Designing a minibinder against an Lrp/AsnC family regulator

How can a small protein grip a surface that mixes an exposed strand edge, greasy helical side chains and charged arginines? It must satisfy backbone hydrogen bonds and cover nonpolar groups without stranding a charge. This site belongs to a leucine-responsive transcriptional regulator of the Lrp/AsnC family from Pseudomonadota.

Target sequence: MRPPVLDMFDLRILRELQEDGRLTNAELSERIGLSPSPCLRRTRRLEEEGLIAGYQARLGAPRLGLGVLAFIQVHLERQVDAAARDFEAAVLALPQVIACYSVTGDSDYLLHVVCEDLEGFAHFAHDILMGLPGVRGVRSSLALKRVKESQRLPLDHLRAVPASPDSAAEKLGNDSHGSKRRP

Starting binder, 72 residues: MKKTEEKSAFMKEDKVNVAIRFAIIEDDDGNIEVVAPEIEYAKADDKEFIEEHKNLKKFESSEEALEWIKSQ

Predicted structure:
């Protein structure tokens, strides 16, 4: 899959909003150098296209009493595809599982799990997860320290194309950058 | 945080075998905490899992193993 085609303003919107998703459109437009109307139109387009997948508060799990962070490797019985579908459907209903990936390597899935404490984790792993369809075994690694939990995506691989014709009237203030026909 | 000791336990709980690696850690305030950085579960009839962990100290439950570690 090739990266999407974005102009310089689109890229600036993505960079600014991933740092502070609570920016108003007025604040965002000022930061990126567009009038509010074209800024909003571009932001809406990025949302509609899924480049901005959503906005969410980032909750502090330890302060909310979720003291266990675990990464669980799951092995399924070597059964037909129906076992995998059943497992995946069941996992979607488990609030303790905040991410689930089908992975390469020795295990079939990798789960990102949060629980209150070790007793709660043991119940989850032993009684719930091991009871799911097709599960043969699990191996859990519990986090001892949260060294880095960035939500920031690296965007430097994206190349801006020249701004569209409707953006020439959208700029705030006097900026000779666009008149040079160069970045 | 600093790990000071590691101890491992094996137990059979119903239809599942469990292997737990405990660690005793000291935080920056000098408090001692027991954590379980690695926990494995397998079906009771998984003979390879049993063989892999045959030398671990055995308990009737994870609660029993945790109490044993805390009594250190």
């Amino acid at each position: 899959m090739r990266p999407p085609v974005l102009d310089m303003f689109d890229l600036r919107i993505l960079r600014e909003l991933q740092e502070d998703g609570r920016l108003t459109n007025a604040e965002l437009s000022e930061r990126i150098g567009l009038s509010p109307s074209p800024c909003l139109r571009r932001t809406r387009r990025l949302e509609e296209e899924g480049l901005i997948a959503g906005y969410q508060a980032r909750l502090g799990a330890p302060r909310l009493g979720l003291g266990v962070l675990a990464f669980i490797q799951v092995h399924l019985e070597r059964q037909v595809d129906a076992a995998a579908r059943d497992f995946e459907a069941a996992v979607l209903a488990l609030p303790q599982v905040i991410a689930c990936y089908s992975v390469t390597g020795d295990s079939d899935y990798l789960l990102h799990v949060v629980c209150e404490d070790l007793e709660g984790f043991a119940h989850f792993a032993h009684d719930i997860l091991m009871g799911l369809p097709g599960v043969r075994g699990v191996r859990s690694s519990l986090a001892l320290k949260r060294v880095k939990e960035s939500q920031r995506l690296p965007l430097d691989h994206l190349r801006a194309v020249p701004a569209s014709p409707d953006s020439a009237a959208e700029k705030l203030g006097n900026d000779s950058h666009g008149s040079k026909r160069r970045p | 945080m600093k790990k000071t000791e590691e101890k491992s336990a094996f137990m059979k709980e119903d239809k599942v075998n469990v292997a737990i690696r405990f660690a005793i850690i000291e935080d920056d305030d000098g408090n001692i905490e027991v954590v379980a950085p690695e926990i494995e579960y397998a079906k009771a009839d998984d003979k390879e899992f049993i063989e892999e962990h045959k030398n671990l100290k055995k308990f009737e439950s994870s609660e029993e193993a945790l109490e044993w570690i805390k009594s250190q």

All structures and binding outcomes here come from computed models of the complex, not from measurement. Substitutions are always in the binder, and each step is compared with the template, the best design so far.

Q: Binder strand residues Glu38 and Glu40 both form salt bridges with target Arg139. What does E38D+E40T do?

A: The pair is computed to be strongly unfavorable, and the model cannot place the binder with confidence. Shortening one acid while removing the other may weaken the hold on Arg139, though their effects cannot be separated.

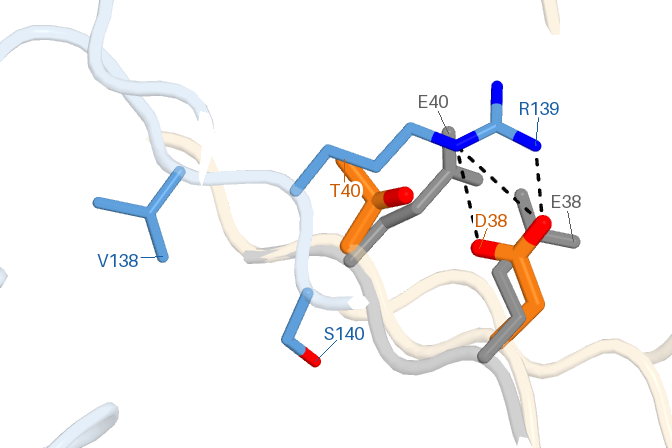
E38D+E40T near target Val138, Arg139 and Ser140, with old side chains gray, new ones orange and target residues blue. Each close-up shows one of several predicted models, with close polar atoms joined by dashes; the text goes by what most predictions agree on, which may be fewer bonds.

Q: Val18, on a binder strand, grazes target His126. How does V18I fare?

A: It ranks higher and becomes the template. Ile18 also only grazes His126, so the contacts do not explain the gain; the extra carbon may improve local packing.

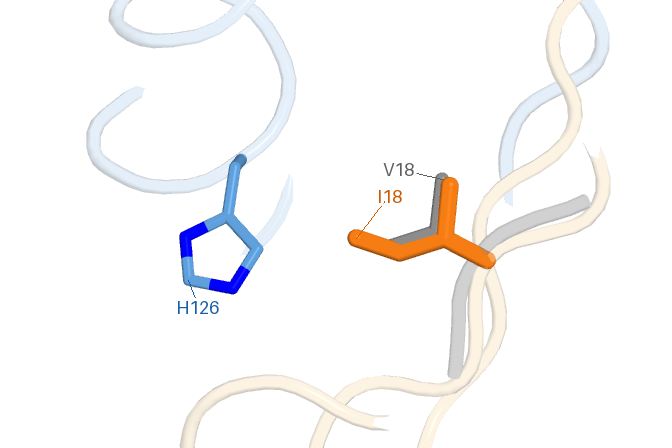
V18I beside target His126.

Q: Binder Glu40 lies against target Arg139. What happens with E40D alone?

A: The ranking is about level, and the template stays. Asp40 packs and forms a salt bridge with Arg139, and hydrogen-bonds to the target's Ser140 backbone. Either acid apparently suits this position.

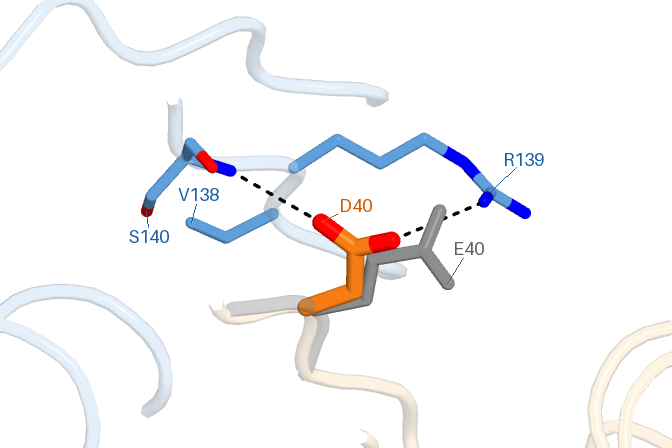
E40D with target Val138, Arg139 and Ser140.

Q: Binder strand residue Val16 rests on target His126 and Met130, while loop residue Ala36 now just brushes target Leu142. What about V16I+A36V?

A: This variant comes out ahead in the prediction, and both substitutions are kept. Ile16 retains its partners, and Val36 packs against target Leu118. Slightly larger nonpolar groups plausibly cover the target's helical surface better, but neither can be credited alone.

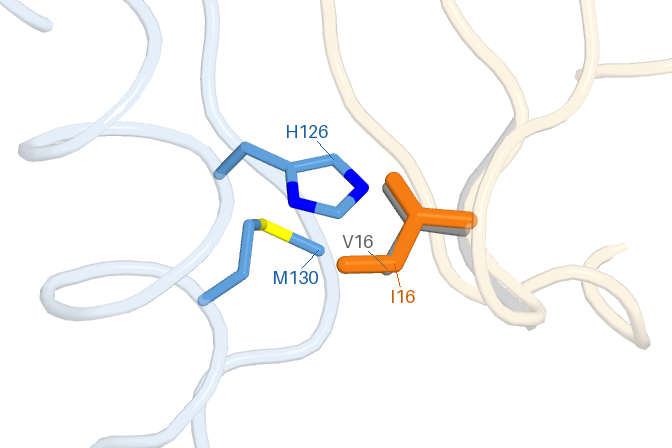
V16I with target His126 and Met130.

Q: Binder Glu13 touches target His126 and hydrogen-bonds to it through the backbone, Ala23 has no steady partner, and Glu40 rests on Arg139. Binder Lys43 packs on target Met130 and Arg136 and bonds to their backbones. What does E13K+A23L+E40D+K43R do?

A: The set is predicted to be advantageous and joins the template. Lys13 keeps the His126 contacts, Leu23 grazes target Leu144, and Asp40 bonds to Arg139 and the Ser140 backbone. Arg43 stops packing on Met130 but adds a hydrogen bond to the target's Val135 backbone, a task suited to its branched guanidinium group.

Elsewhere, binder Glu52 replaces Glu38 as a salt-bridge partner of Arg139, and binder Ile39 gains a bond to Ser140 while slipping off Leu142. The richer hydrogen bonding may help, although E40D alone made little difference.

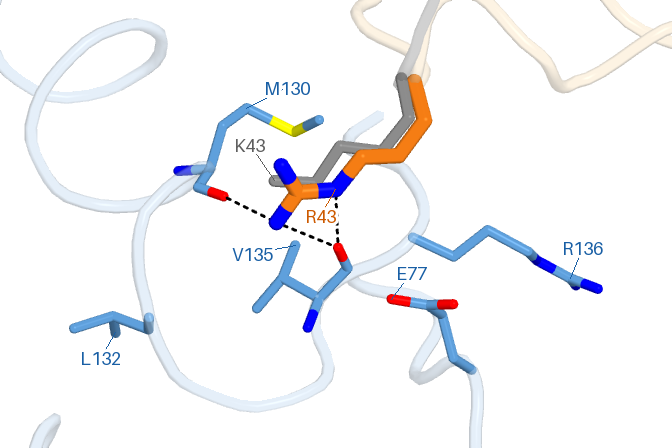
K43R among target Glu77, Met130, Leu132, Val135 and Arg136.

Q: Ile69, in the binder's second helix, has no steady contact with the target. How does I69A compare?

A: It is predicted to be tolerated, without displacing the template. Ala69 is also off the interface, which probably explains the indifference.

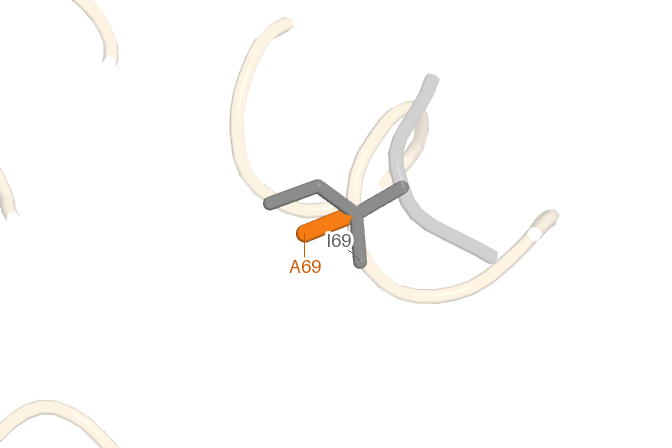
I69A, with no target residue close enough to draw.

Q: Glu5, Glu6 and Lys12 in the binder's first strand, and Lys70 in its second helix, have no lasting target partners. What follows from E5G+E6I+K12N+K70E?

A: The ranking hardly moves, and none is kept. The new residues find no partners either, so these charge changes seem to matter little as a group.

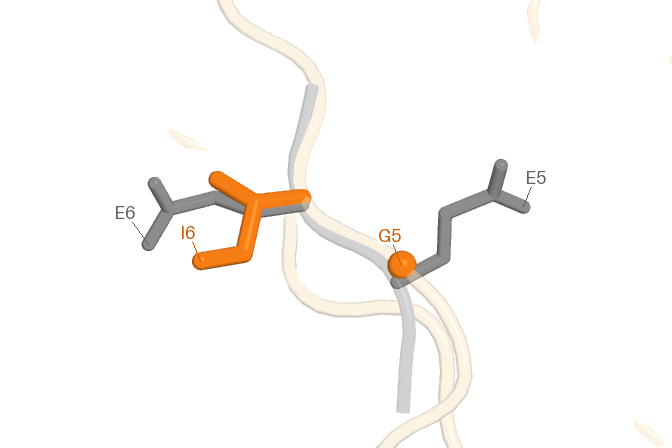
E5G+E6I, with no target residue nearby.

Q: Binder Lys3, in the first strand, and Lys58, in a loop, make no steady target contact. What does K3L+K58W do?

A: The pair ranks far lower. Neither new residue engages the target, yet binder Val35 loses its packing on target Leu144. An indirect shift in fold or pose is possible, but the contacts leave the size of the drop unexplained.

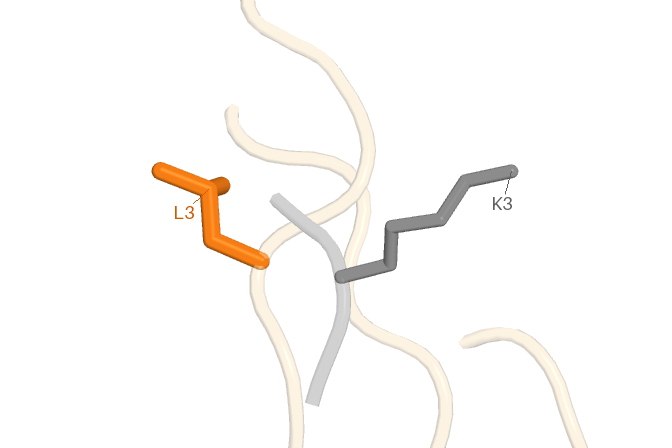
K3L, with no target residue in range.

Q: Binder loop residue Leu56 has no regular target partner. How does L56Y fare?

A: It comes out about even, leaving the template unchanged. Tyr56 gains no steady contact, so its ring presumably adds nothing to the interface.

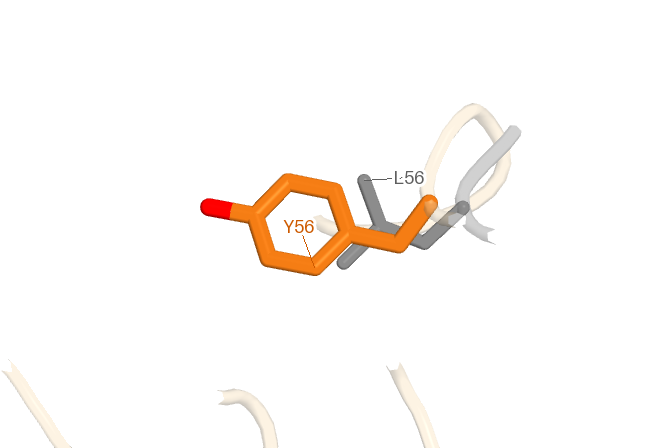
L56Y, with no target residue near enough to show.

Q: Neither Glu6 nor Ile50, in the binder's first helix, steadily touches the target. What about E6I+I50H?

A: This design comes out behind in the prediction, with no new target contacts from either residue. Since E6I was tolerated in an earlier group, suspicion falls on I50H, whose polar ring might disturb the binder's own packing.

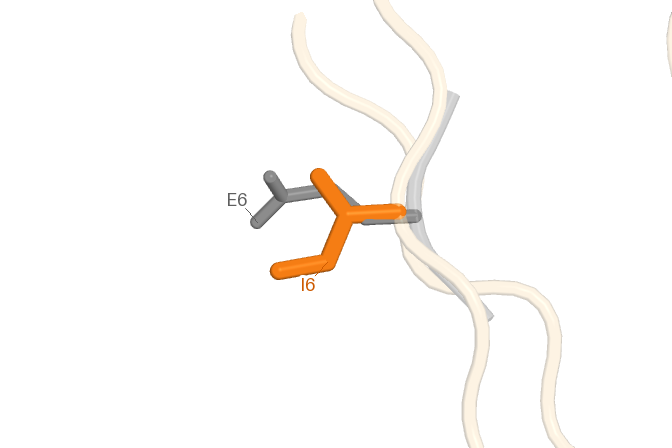
E6I, with no target residue within reach.

Q: Binder strand residue Ala42 lightly touches target Met130, Arg136 and Gly137. What does A42G do?

A: It is computed to be roughly neutral and is not adopted. Gly42 still brushes Met130 and Arg136, suggesting that the methyl group contributes little.

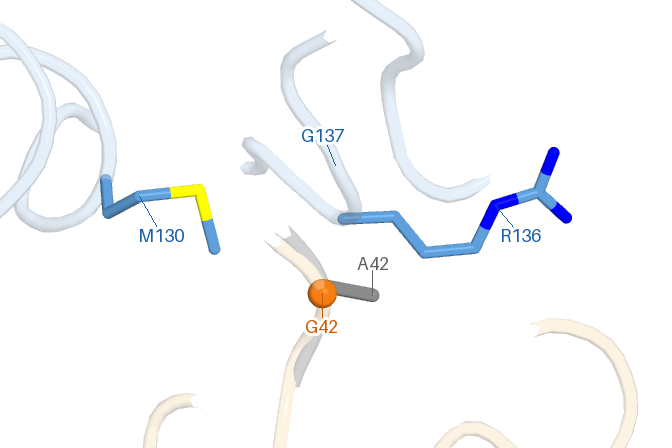
A42G with target Met130, Arg136 and Gly137.

Q: Binder Lys3 and Glu5 lack steady target contacts. How does K3L+E5D compare?

A: It ranks about the same, and the template stands. Both positions remain unengaged. Tolerance of Leu3 here suggests that K58W, alone or in combination, caused the earlier drop.

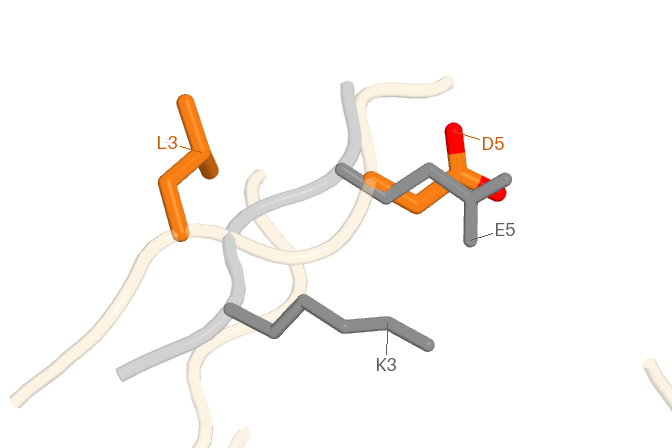
K3L+E5D, with the old binder laid onto the new pose and no target residue nearby.

Q: Binder Leu23 grazes target Leu144, Val35 packs on it, and Glu52 pairs with Arg139. Binder Tyr41 covers target Ala125, His126, Met130 and Val138, and pairs backbones with Val138. What does L23R+V35I+Y41D+E52L do?

A: It is predicted to be severely damaging, and no reliable bound arrangement emerges. Putting a carboxylate on a largely nonpolar patch in place of Tyr41 is a likely cause. Losing the acid at 52 or placing a charge near Leu144 could also contribute.

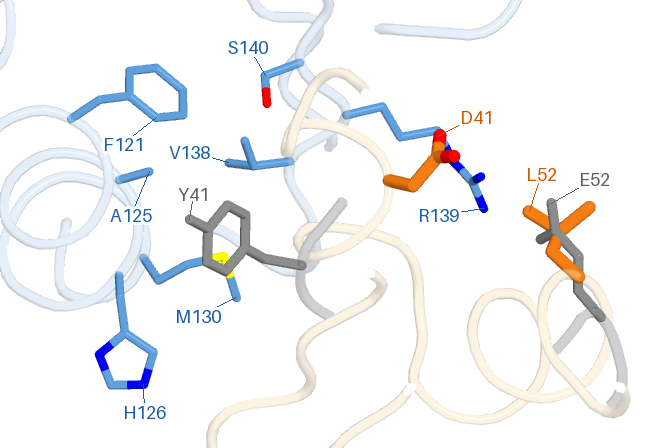
Y41D+E52L laid onto the earlier design's pose, near target Phe121, Ala125, His126, Met130, Val138, Arg139 and Ser140.

Q: Binder Pro37 pairs backbones with target Leu142 and packs on Leu144, while Ala42 brushes Met130, Arg136 and Gly137. From the binder's first helix, Phe49 leans on Arg139 and Glu52 forms a salt bridge with it. How does P37I+A42W+F49W+E52Y fare?

A: It ranks much worse. Ile37 and Trp42 keep the old contacts, Trp49 moves to target His75 and Gly137, and Tyr52 packs on Arg139 with a hydrogen bond instead of the salt bridge. Binder Glu48 gains a salt bridge to target Arg136, but Val35 leaves Leu144 and Asp40 loses its Ser140 bond. The added bulk may unsettle the fit, with no single substitution clearly responsible.

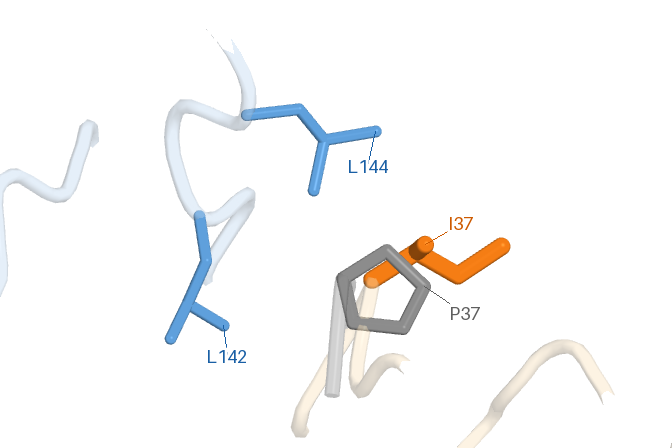
P37I with target Leu142 and Leu144.

Q: Binder Val36 rests on target Leu118, and strand residue Ile39 packs on target Phe121 while hydrogen-bonding to Ser140. What happens with V36D+I39L?

A: The variant falls far behind in the prediction. Asp36 has no steady partner, whereas Leu39 keeps the old contacts and adds packing on Ser140 and Leu142. Binder Ile18 and Pro37 lose their packing on His126 and Leu144, respectively. A charge beside greasy Leu118 seems the likelier problem, though leucine's different branching may also shift the fit.

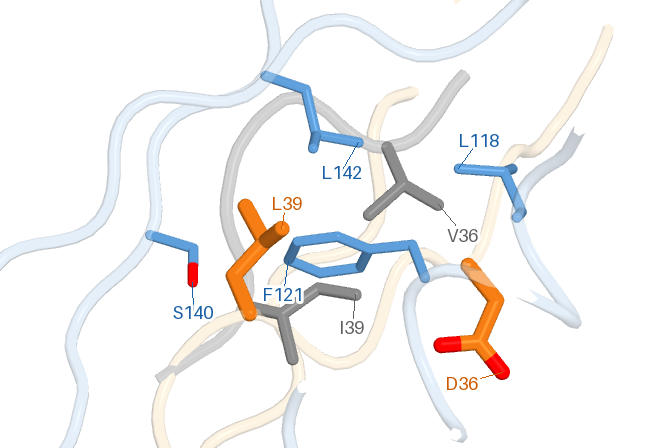
V36D+I39L with target Leu118, Phe121, Ser140 and Leu142.

Q: Binder Lys13 contacts target His126, Val35 contacts Leu144, and Tyr41 fills the patch around Met130. Binder Arg43 bonds to the backbones of Met130, Val135 and Arg136. What does K13H+V35I+Y41M+R43V do?

A: It is computed to be unfavorable. His13 adds a hydrogen bond to His126 and Met41 keeps the tyrosine's partners, but Ile35 only grazes Leu144 and Ile18 stops packing on His126. Val43 holds Arg136 yet cannot bond to Met130 or Val135. Those losses plausibly outweigh the gain, although no substitution is isolated.

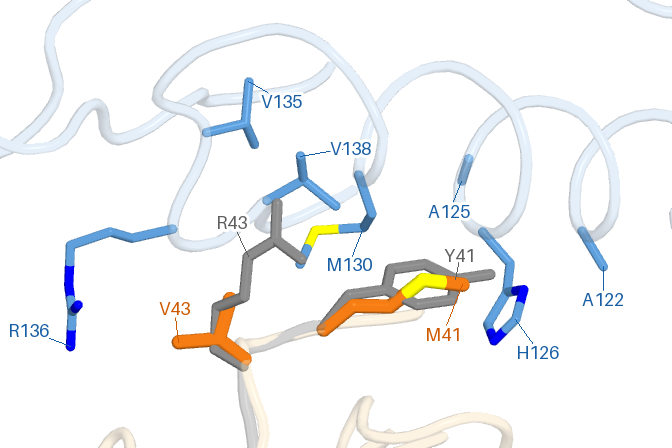
Y41M+R43V with target Ala122, Ala125, His126, Met130, Val135, Arg136 and Val138.

The best design overall carries E13K+V16I+V18I+A23L+A36V+E40D+K43R. It ranks far higher than the start, and its interface is predicted with confidence.

Final sequence: MKKTEEKSAFMKKDKINIAIRFLIIEDDDGNIEVVVPEIDYARADDKEFIEEHKNLKKFESSEEALEWIKSQ

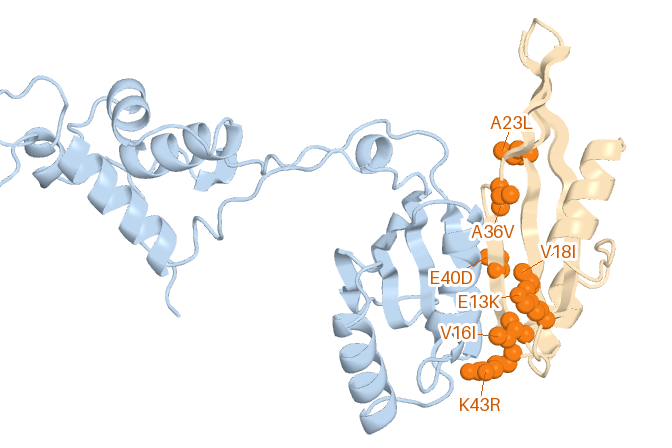
The whole final complex, with the target pale blue, the binder pale orange and side chains that differ from the start as orange spheres.

The predictions favor a binder that pairs with the target's strand edge, using the backbones of binder positions 37, 39, 41 and 43 against target Leu142, Ser140, Val138 and Arg136. They favor nonpolar cover alongside: binder Ile16 and Ile18 at His126, Val35 and Pro37 at Leu144, Val36 at Leu118, Ile39 at Phe121, and Tyr41 across the Met130 patch. Target Arg139 is best served in these models by binder acids at 40 and 52, with Phe49 against it, while a long hydrogen-bond donor such as Arg43 suits the backbone near Val135.

Judging from combined substitutions, the predictions disfavor acids at binder positions 36 and 41, loss of the acids around Arg139, and several bulky replacements at once. They also advise care at binder positions 50 and 58, which may matter without steadily touching the target.